Substitutions in a nanobody directed at a bacterial ribonuclease P protein

The starting design is a nanobody (VHH) modelled against the protein component of bacterial ribonuclease P, lying across a surface of helix, strand and loop mainly by way of its CDR3. All structures and effects on binding described here come from computation, not experiment. Residues are numbered sequentially along each chain, without an antibody numbering scheme.

Target sequence: MNAVSSQTFPKYLRLQNTLDFKRIFAHGYRENLEFIKIISLENSFEFPRLGIVAGKKNLPKAVLRTKFKRVLREIFRKNKHNLSSKDYIAISTKKIKDIGSSYSGKDFERFIEGIH

Starting nanobody sequence: QVQLQESGGGLVQPGGSLRLSCAASGLTISTYEMSWYRQAPGKERELVATTSAGGVITQYADSVKGRFTISRDNAKNTVSLQMNSLKPEDTAVYYCNLFRIAGFDADDYWGQGTQVTVSS

Modelled complex:
């Protein structure tokens, strides 16, 4: 058993069901940051879940989409015990041409830090 | 080409009213969530009001609830924000936002903003 397994990102913490996405889009609370939009909604679980929208329009290169997902999942994983029992969808909303600093990660950290 | 044009900003005294309007061209707003955001000097951009594509669900920031009303007119391709009982704290640049999830991508359009100044 991994002592740090409480910081892992297992499958049950991932939003992948189309109906869940539709429900959250319809009813969730919006927070717009510089590079991402976060939509969140209370869930009936005792833990938070994360879904990610990372399309080719804003993240045209595959490496950008992979980095976006990896960074957000890492931040979520490290903070899941401090997050409310909500479903969170993080959506790329600004076109990024190059892999550089993790602007979306800083946005997500700011969101978590300001939990309100 | 998609364009969002805000109008209706200006200088108003505390307690006054303004009506902001956002006209969209290059798309049909009926499938878009429409929102107003604002940004005061030195502050983060914040959500003011949002209305769903169907218009059934509306949400307001706590600071404007009861004073501001968002409305959409799909026939005129516009969204409006009626702002009553204005306070100095409402001073900001107000931005119109159209948002839609389309498959695996997001359509996220912003206007240039209109200045609202509440001052005696």
């Amino acid at each position: 058993m991994n002592a740090v397994s409480s910081q892992t990102f297992p499958k049950y913490l991932r939003l992948q069901n189309t109906l869940d996405f539709k429900r959250i889009f319809a009813h969730g609370y919006r927070e717009n940051l510089e590079f991402i939009k976060i939509i969140s909604l209370e869930n009936s679980f005792e833990f938070p879940r994360l879904g990610i929208v990372a399309g080719k329009k804003n993240l045209p290169k595959a490496v950008l989409r992979t980095k976006f997902k990896r960074v957000l999942r890492e931040i979520f994983r490290k903070n899941k015990h401090n997050l409310s029992s909500k479903d969170y969808i993080a959506i790329s909303t600004k076109k990024i041409k190059d892999i550089g600093s993790s602007y979306s990660g800083k946005d997500f950290e700011r969101f978590i830090e300001g939990i309100h | 080409q998609v364009q969002l044009q805000e109008s209706g900003g200006g200088l108003v005294q505390p307690g006054g009213s303004l009506r902001l309007s956002c006209a969209a061209s290059g798309l049909t707003i009926s499938t878009y969530e429409m929102s107003w955001y604002r940004q005061a000097p030195g502050k983060e951009r914040e959500l003011v009001a949002t209305t769903s594509a169907g218009g059934v669900i509306t949400q307001y920031a706590d600071s404007v609830k009861g004073r501001f009303t968002i409305s959409r007119d799909n026939a005129k391709n516009t969204v409006s924000l009626q702002m009553n009982s204005l306070k100095p704290e409402d001073t900001a640049v107000y931005y119109c936002n159209l948002f839609r999830i389309a498959g695996f991508d997001a359509d996220d359009y912003w206007g240039q903003g209109t200045q609202v100044t509440v001052s005696s």

In CDR3, F99 rests against target K37 and I91, I101 against target F25 and I91, and D108 against target T93. Nanobody F104, D105 and D107 engage the target loop from G55 to K57 through hydrogen bonds and a salt bridge. Elsewhere on the nanobody, E33 in CDR1 pairs with target R30, I57 in CDR2 lies on target H27, and framework residues Y37 and W110 meet target N32. Each variant is compared with the parent sequence, the best design up to that point. All substitutions are in the nanobody.

Variant 1. E33L in CDR1 and D107E in CDR3 together give a lower predicted affinity. In the parent, E33 forms a salt bridge with target R30, and D107 forms one with target K57. Leucine removes the first charge, while glutamate keeps the second on a longer side chain. The variant cannot be placed reliably on the target, and the two effects cannot be separated.

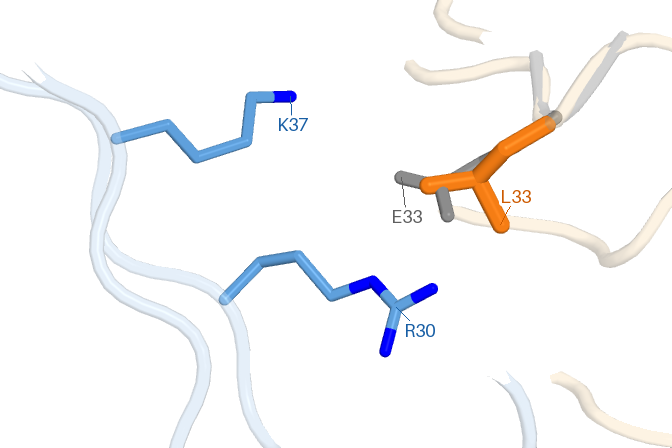
E33L near target R30 and K37, with the variant overlaid on the parent pose; in the close-ups, old side chains are gray, new ones orange and target residues blue. Dashes in these pictures mark polar contacts in a single prediction; some don't hold up in repeat predictions, and the text doesn't count them.

Variant 2. I57V in CDR2 leaves predicted affinity essentially unchanged. Isoleucine lies against target H27, whereas valine, one carbon smaller, makes no consistent contact. This packing appears to contribute little, and the parent sequence is kept.

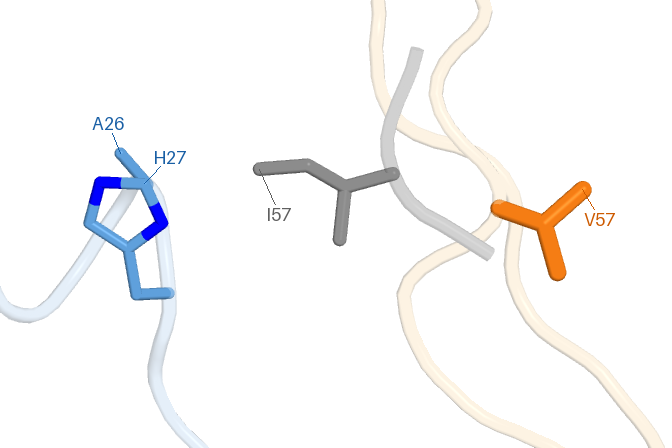
I57V beside target A26 and H27.

Variant 3. With I101S in CDR3, predicted affinity is much lower. Isoleucine covers a hydrophobic patch formed by target F25, on a helix, and I91, on a strand. No dependable pose emerges with serine, which is probably too small and too polar to bury this surface.

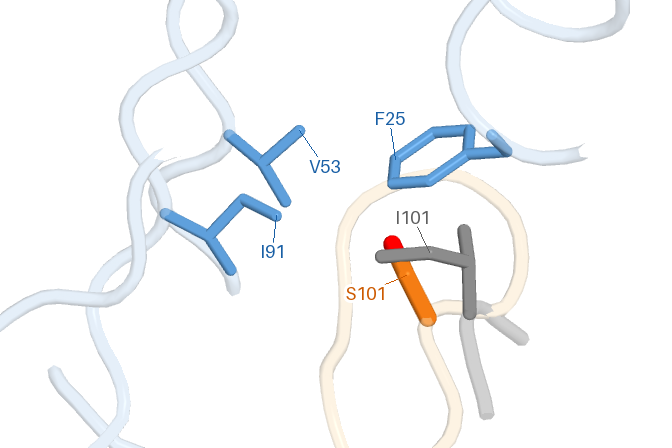
I101S with target F25, V53 and I91.

Variant 4. F99P, also in CDR3, lowers predicted affinity sharply. The parent's aromatic ring lies against target K37 and I91, while the variant has no well-defined binding position. Proline removes that broad nonpolar face and restricts the backbone, and either change could be responsible.

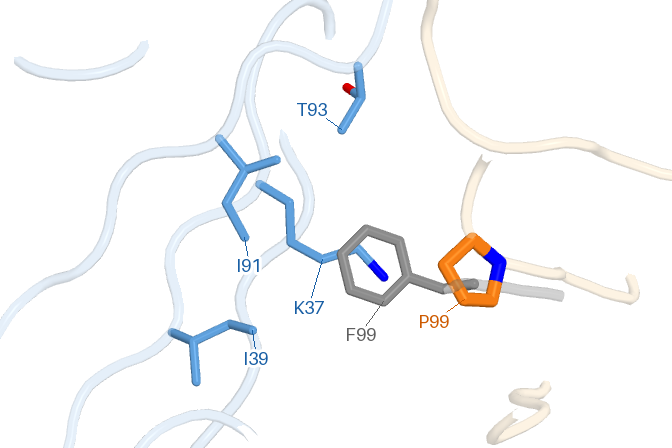
F99P overlaid on the parent pose, with target K37, I39, I91 and T93.

Variant 5. E33S makes the predicted affinity much lower. Glutamate both lies along target R30 and pairs with its positive charge, and the model cannot settle on a pose once it is replaced. Serine is polar but short and neutral, so the position seems to need the charge or reach of glutamate. This agrees with the result for the variant containing E33L.

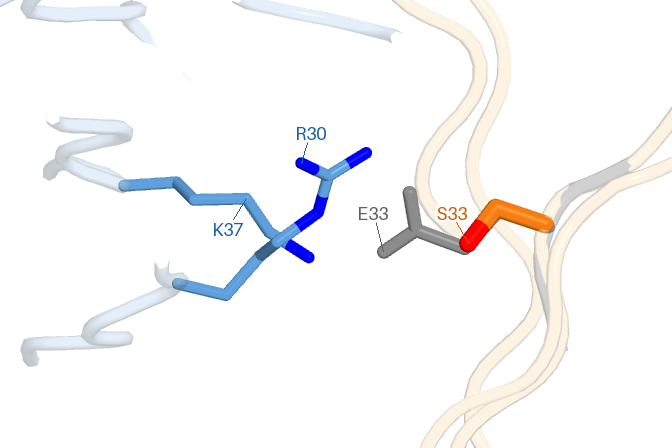
E33S overlaid on the parent pose, with target R30 and K37.

Variant 6. For F99H combined with D107W, predicted affinity falls far below that of the parent. Histidine puts a smaller, more polar ring where phenylalanine meets target K37 and I91, and tryptophan replaces the acidic partner of target K57 with neutral bulk. The pose is uncertain, and the loss cannot be assigned to either substitution.

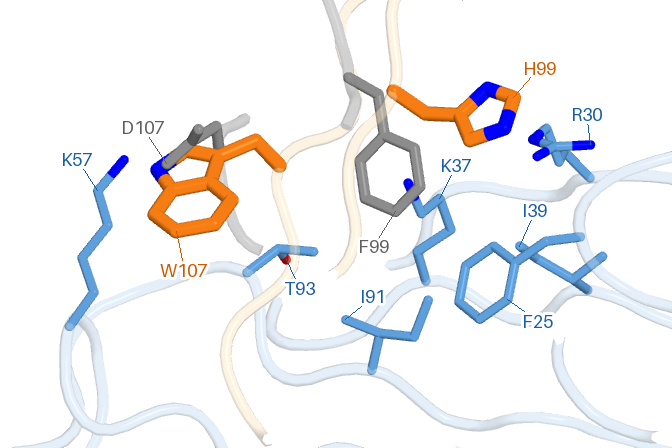
F99H and D107W among target residues including K37, K57 and I91.

Variant 7. Pairing I57V with D105E in CDR3 has no appreciable effect on predicted affinity. V57 again loses the contact with target H27. Like aspartate, E105 lies against target G55 and K57 and hydrogen bonds to the backbone of K56 and K57, and it now packs against K56 as well. Either acid appears able to serve this loop. Neither substitution is carried forward.

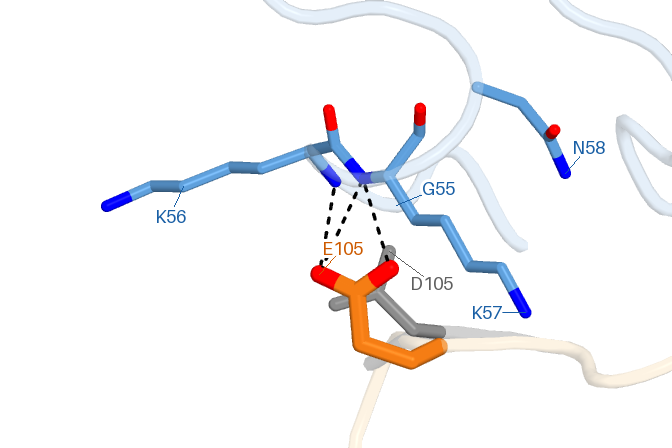
D105E at the target loop comprising G55, K56, K57 and N58.

Variant 8. G54S in CDR2 gives a higher predicted affinity. Neither glycine nor serine touches the target consistently in these models, so direct contacts do not explain the gain. Elsewhere, nanobody D108 acquires a salt bridge with target K37, and nanobody I57 leaves target H27. Serine may act indirectly by limiting the flexibility of CDR2. This variant becomes the parent sequence.

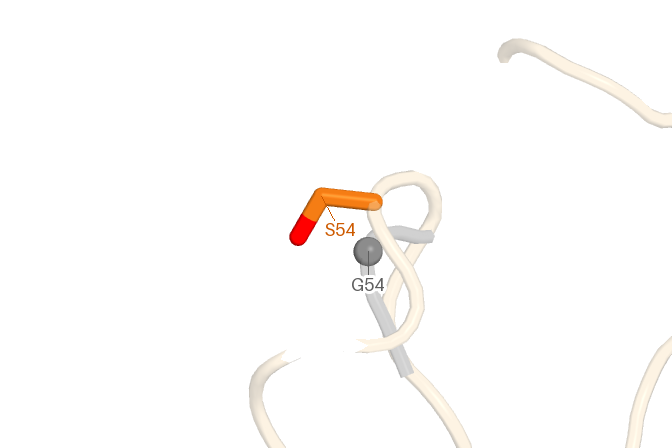
G54S, with no target residue near enough to be drawn.

Variant 9. Predicted affinity is lower with D108L in CDR3. Leucine keeps the packing on target T93 but cannot form the salt bridge with target K37, which pairs with nanobody E33 instead. Nanobody Q59 moves from target H27 to Y29 and R30, I101 loses contact with target I91, and F104 loses its backbone hydrogen bond to target G55. An acid may suit this lysine-rich surface better than leucine does, although the wider rearrangement could also account for the loss.

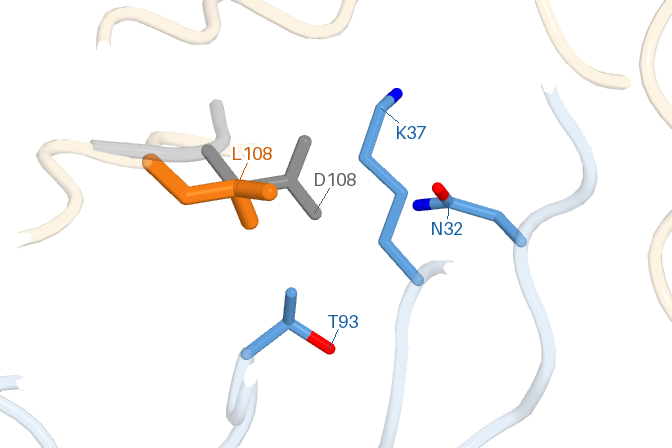
D108L with target N32, K37 and T93.

Variant 10. Q59N in CDR2 and F99W in CDR3 yield a much lower predicted affinity. In the parent, Q59 hydrogen bonds to the backbone of target H27, and F99 sits against target K37, I39 and I91. Asparagine may be too short or tryptophan too large, but the variant has no trustworthy pose and neither change is tested alone. Every replacement of F99 tried, alone or in a pair, accompanies a large predicted loss.

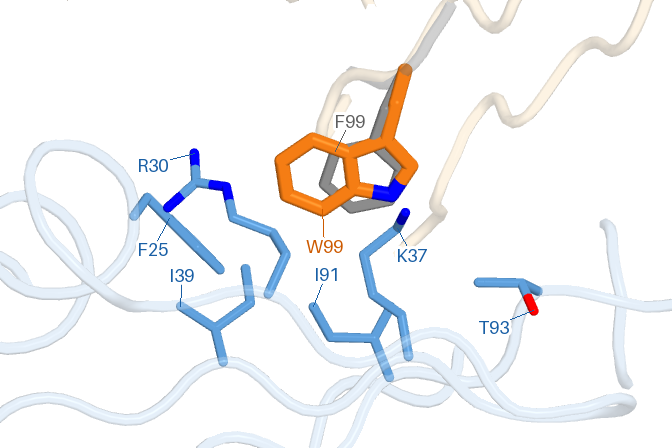
F99W among target residues including K37, I39, I91 and T93.

Variant 11. D107N lowers predicted affinity. Aspartate forms a salt bridge with target K57, whereas asparagine, similar in size but neutral, only grazes the lysine. The neighbouring nanobody D108 also loses its contacts with target K37 and T93. The negative charge probably helps to hold this stretch of CDR3 against the target.

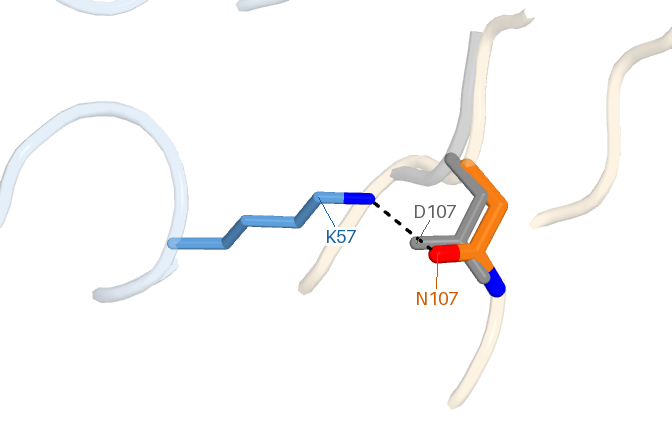
D107N beside target K57.

Variant 12. When N97G and Y109F are introduced together in CDR3, the predicted affinity is lower. Glycine gives up a marginal contact with target K37, and phenylalanine lacks the hydroxyl group of Y109, which hydrogen bonds to target K57 in the parent. The pose shifts: nanobody D108 leaves target K37 and T93, E33 pairs with target K37, and Q59 moves from target H27 to Y29 and R30. The lost hydrogen bond and a more flexible loop base are both plausible causes.

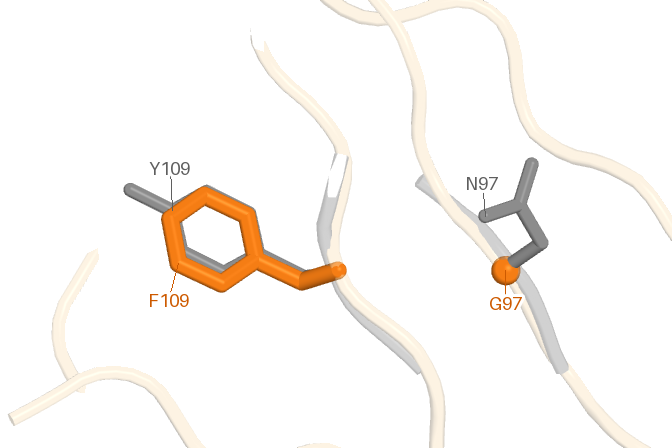
N97G and Y109F with the parent overlaid on the variant's pose, and no target residue near enough to be drawn.

Variant 13. I101L raises predicted affinity. Leucine retains the contacts of isoleucine with target F25 and I91 and also reaches target V53, which nanobody F104 now touches too. The gain comes despite loss of the salt bridge between nanobody D108 and target K37. Leucine has the same size as isoleucine but branches farther from the backbone, a shape that seems to fit the hydrophobic patch better. The substitution joins G54S in the parent sequence.

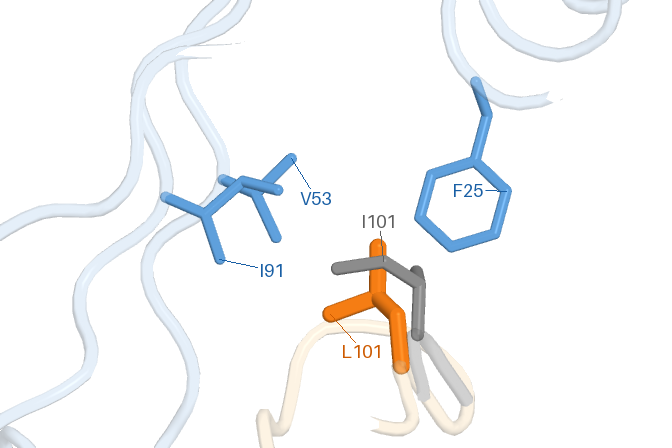
I101L with target F25, V53 and I91.

Variant 14. With F104M in CDR3, predicted affinity stays about level. Methionine preserves the packing on target V53 and the backbone hydrogen bond to target G55, and adds a contact with target A54. An aromatic ring appears unnecessary here, but the substitution is not retained.

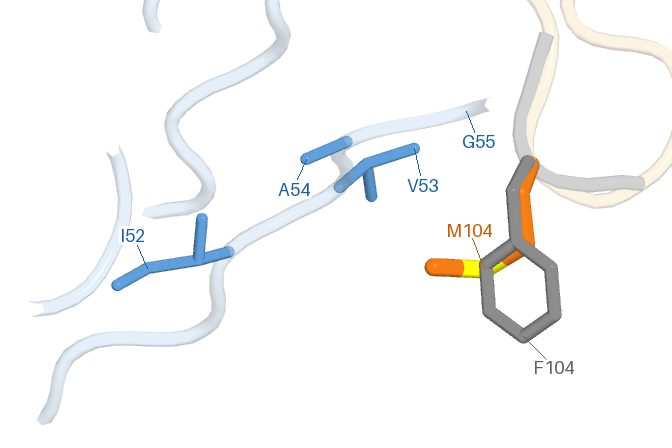
F104M alongside target I52, V53, A54 and G55.

Variant 15. I57V with F104R is predicted to bind about as well as the parent. Nanobody I57 now rests on target A26, which valine only brushes, and nanobody L47 loses contact with target Y29. Arginine gives up the packing on target V53 and brings a positive charge near target K69, yet the backbone hydrogen bond to target G55 persists. Position 104 thus seems tolerant, perhaps because that bond does not depend on the side chain. The parent sequence stands.

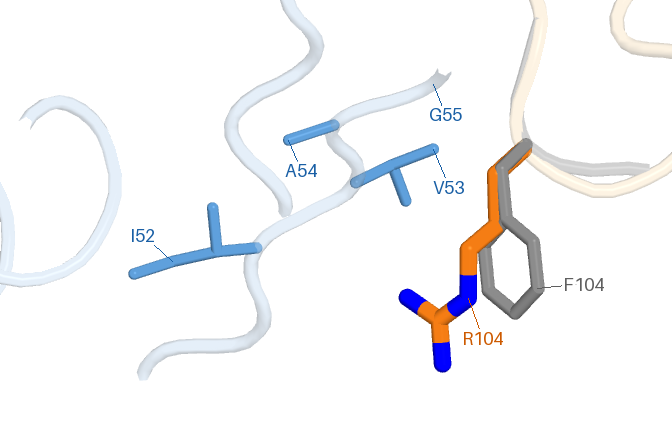
F104R alongside target I52, V53, A54 and G55.

Variant 16. A53P in CDR2 and D108E in CDR3 result in a higher predicted affinity. Alanine has no consistent contact, whereas proline sits against target F25 and A26 on the helix. E108 keeps the negative charge but trades packing on target T93 for a glancing contact with target K57. The pose shifts, bringing nanobody E33, Q59 and F99 against target F25, R30 and T93, respectively. Nanobody Y37 and L47 leave target N32 and Y29, and Q59 loses a hydrogen bond to the backbone of target G28. Proline may help by adding nonpolar contact and stiffening CDR2, but its effect is not isolated. Both substitutions enter the parent sequence.

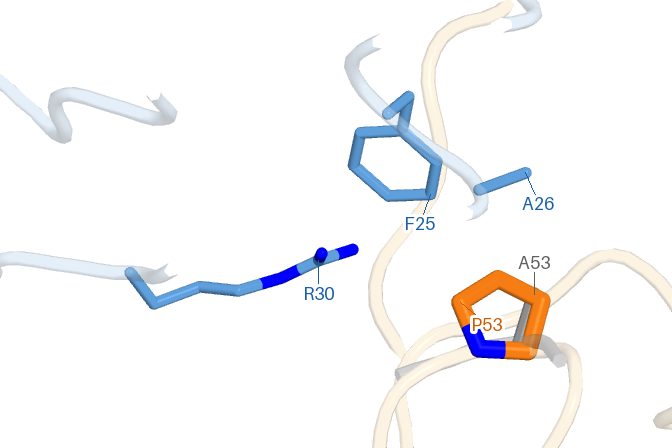
A53P with the parent overlaid on the variant's pose, near target F25, A26 and R30.

Variant 17. With T31D in CDR1 and A106V in CDR3, predicted affinity is higher than the parent's. Position 31 makes only faint contact with target F25 before and after, and position 106 keeps its backbone hydrogen bond to target K57. Nanobody R100 loses its packing on target F25. These contacts do not explain the gain. Added negative charge may suit the basic target, or valine may steady the loop. Both substitutions are retained.

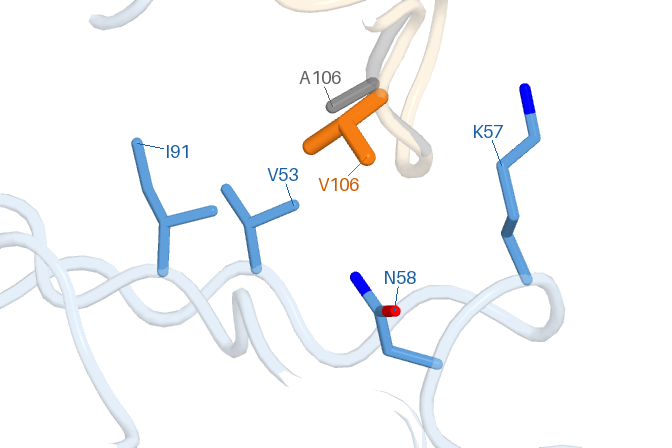
A106V with target V53, K57, N58 and I91.

Variant 17 is the best design overall, combining T31D, A53P, G54S, I101L, A106V and D108E. Its predicted affinity is much higher than that of the starting design, and its interface is modelled with confidence.

Final nanobody sequence: QVQLQESGGGLVQPGGSLRLSCAASGLTISDYEMSWYRQAPGKERELVATTSPSGVITQYADSVKGRFTISRDNAKNTVSLQMNSLKPEDTAVYYCNLFRLAGFDVDEYWGQGTQVTVSS

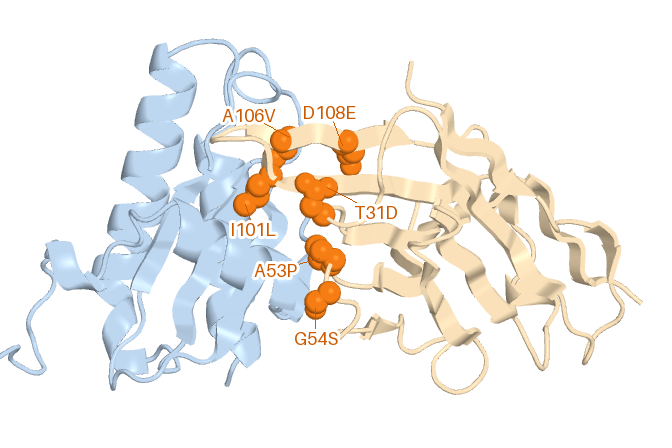
The final complex, with the target in pale blue, the nanobody in pale orange and side chains that differ from the start as orange spheres.

The predictions favor a hydrophobic centre flanked by acidic residues. In the final model, nanobody L101 covers target F21, F25, V53 and I91, while F99 lies against target F25, K37, I91 and T93. Leucine is preferred to isoleucine at 101, and phenylalanine is the best residue tried at 99. On one side, nanobody E33 forms salt bridges with target R30 and K37. On the other, D107 pairs with target K57, and an acid at 105 hydrogen bonds to the backbone of target K56 and K57.

CDR2 completes the interface. Nanobody P53 rests on the target helix, S52 and S54 hydrogen bond to the backbone of target A26, S54 also bonds to target H27, and Q59 lies along target Y29 and R30. Nanobody positions 57 and 104 tolerate the replacements tried. The predictions argue against removing the negative charge at 33 or 107, placing leucine at 108, putting a small polar residue at 101, or disturbing the phenylalanine at 99.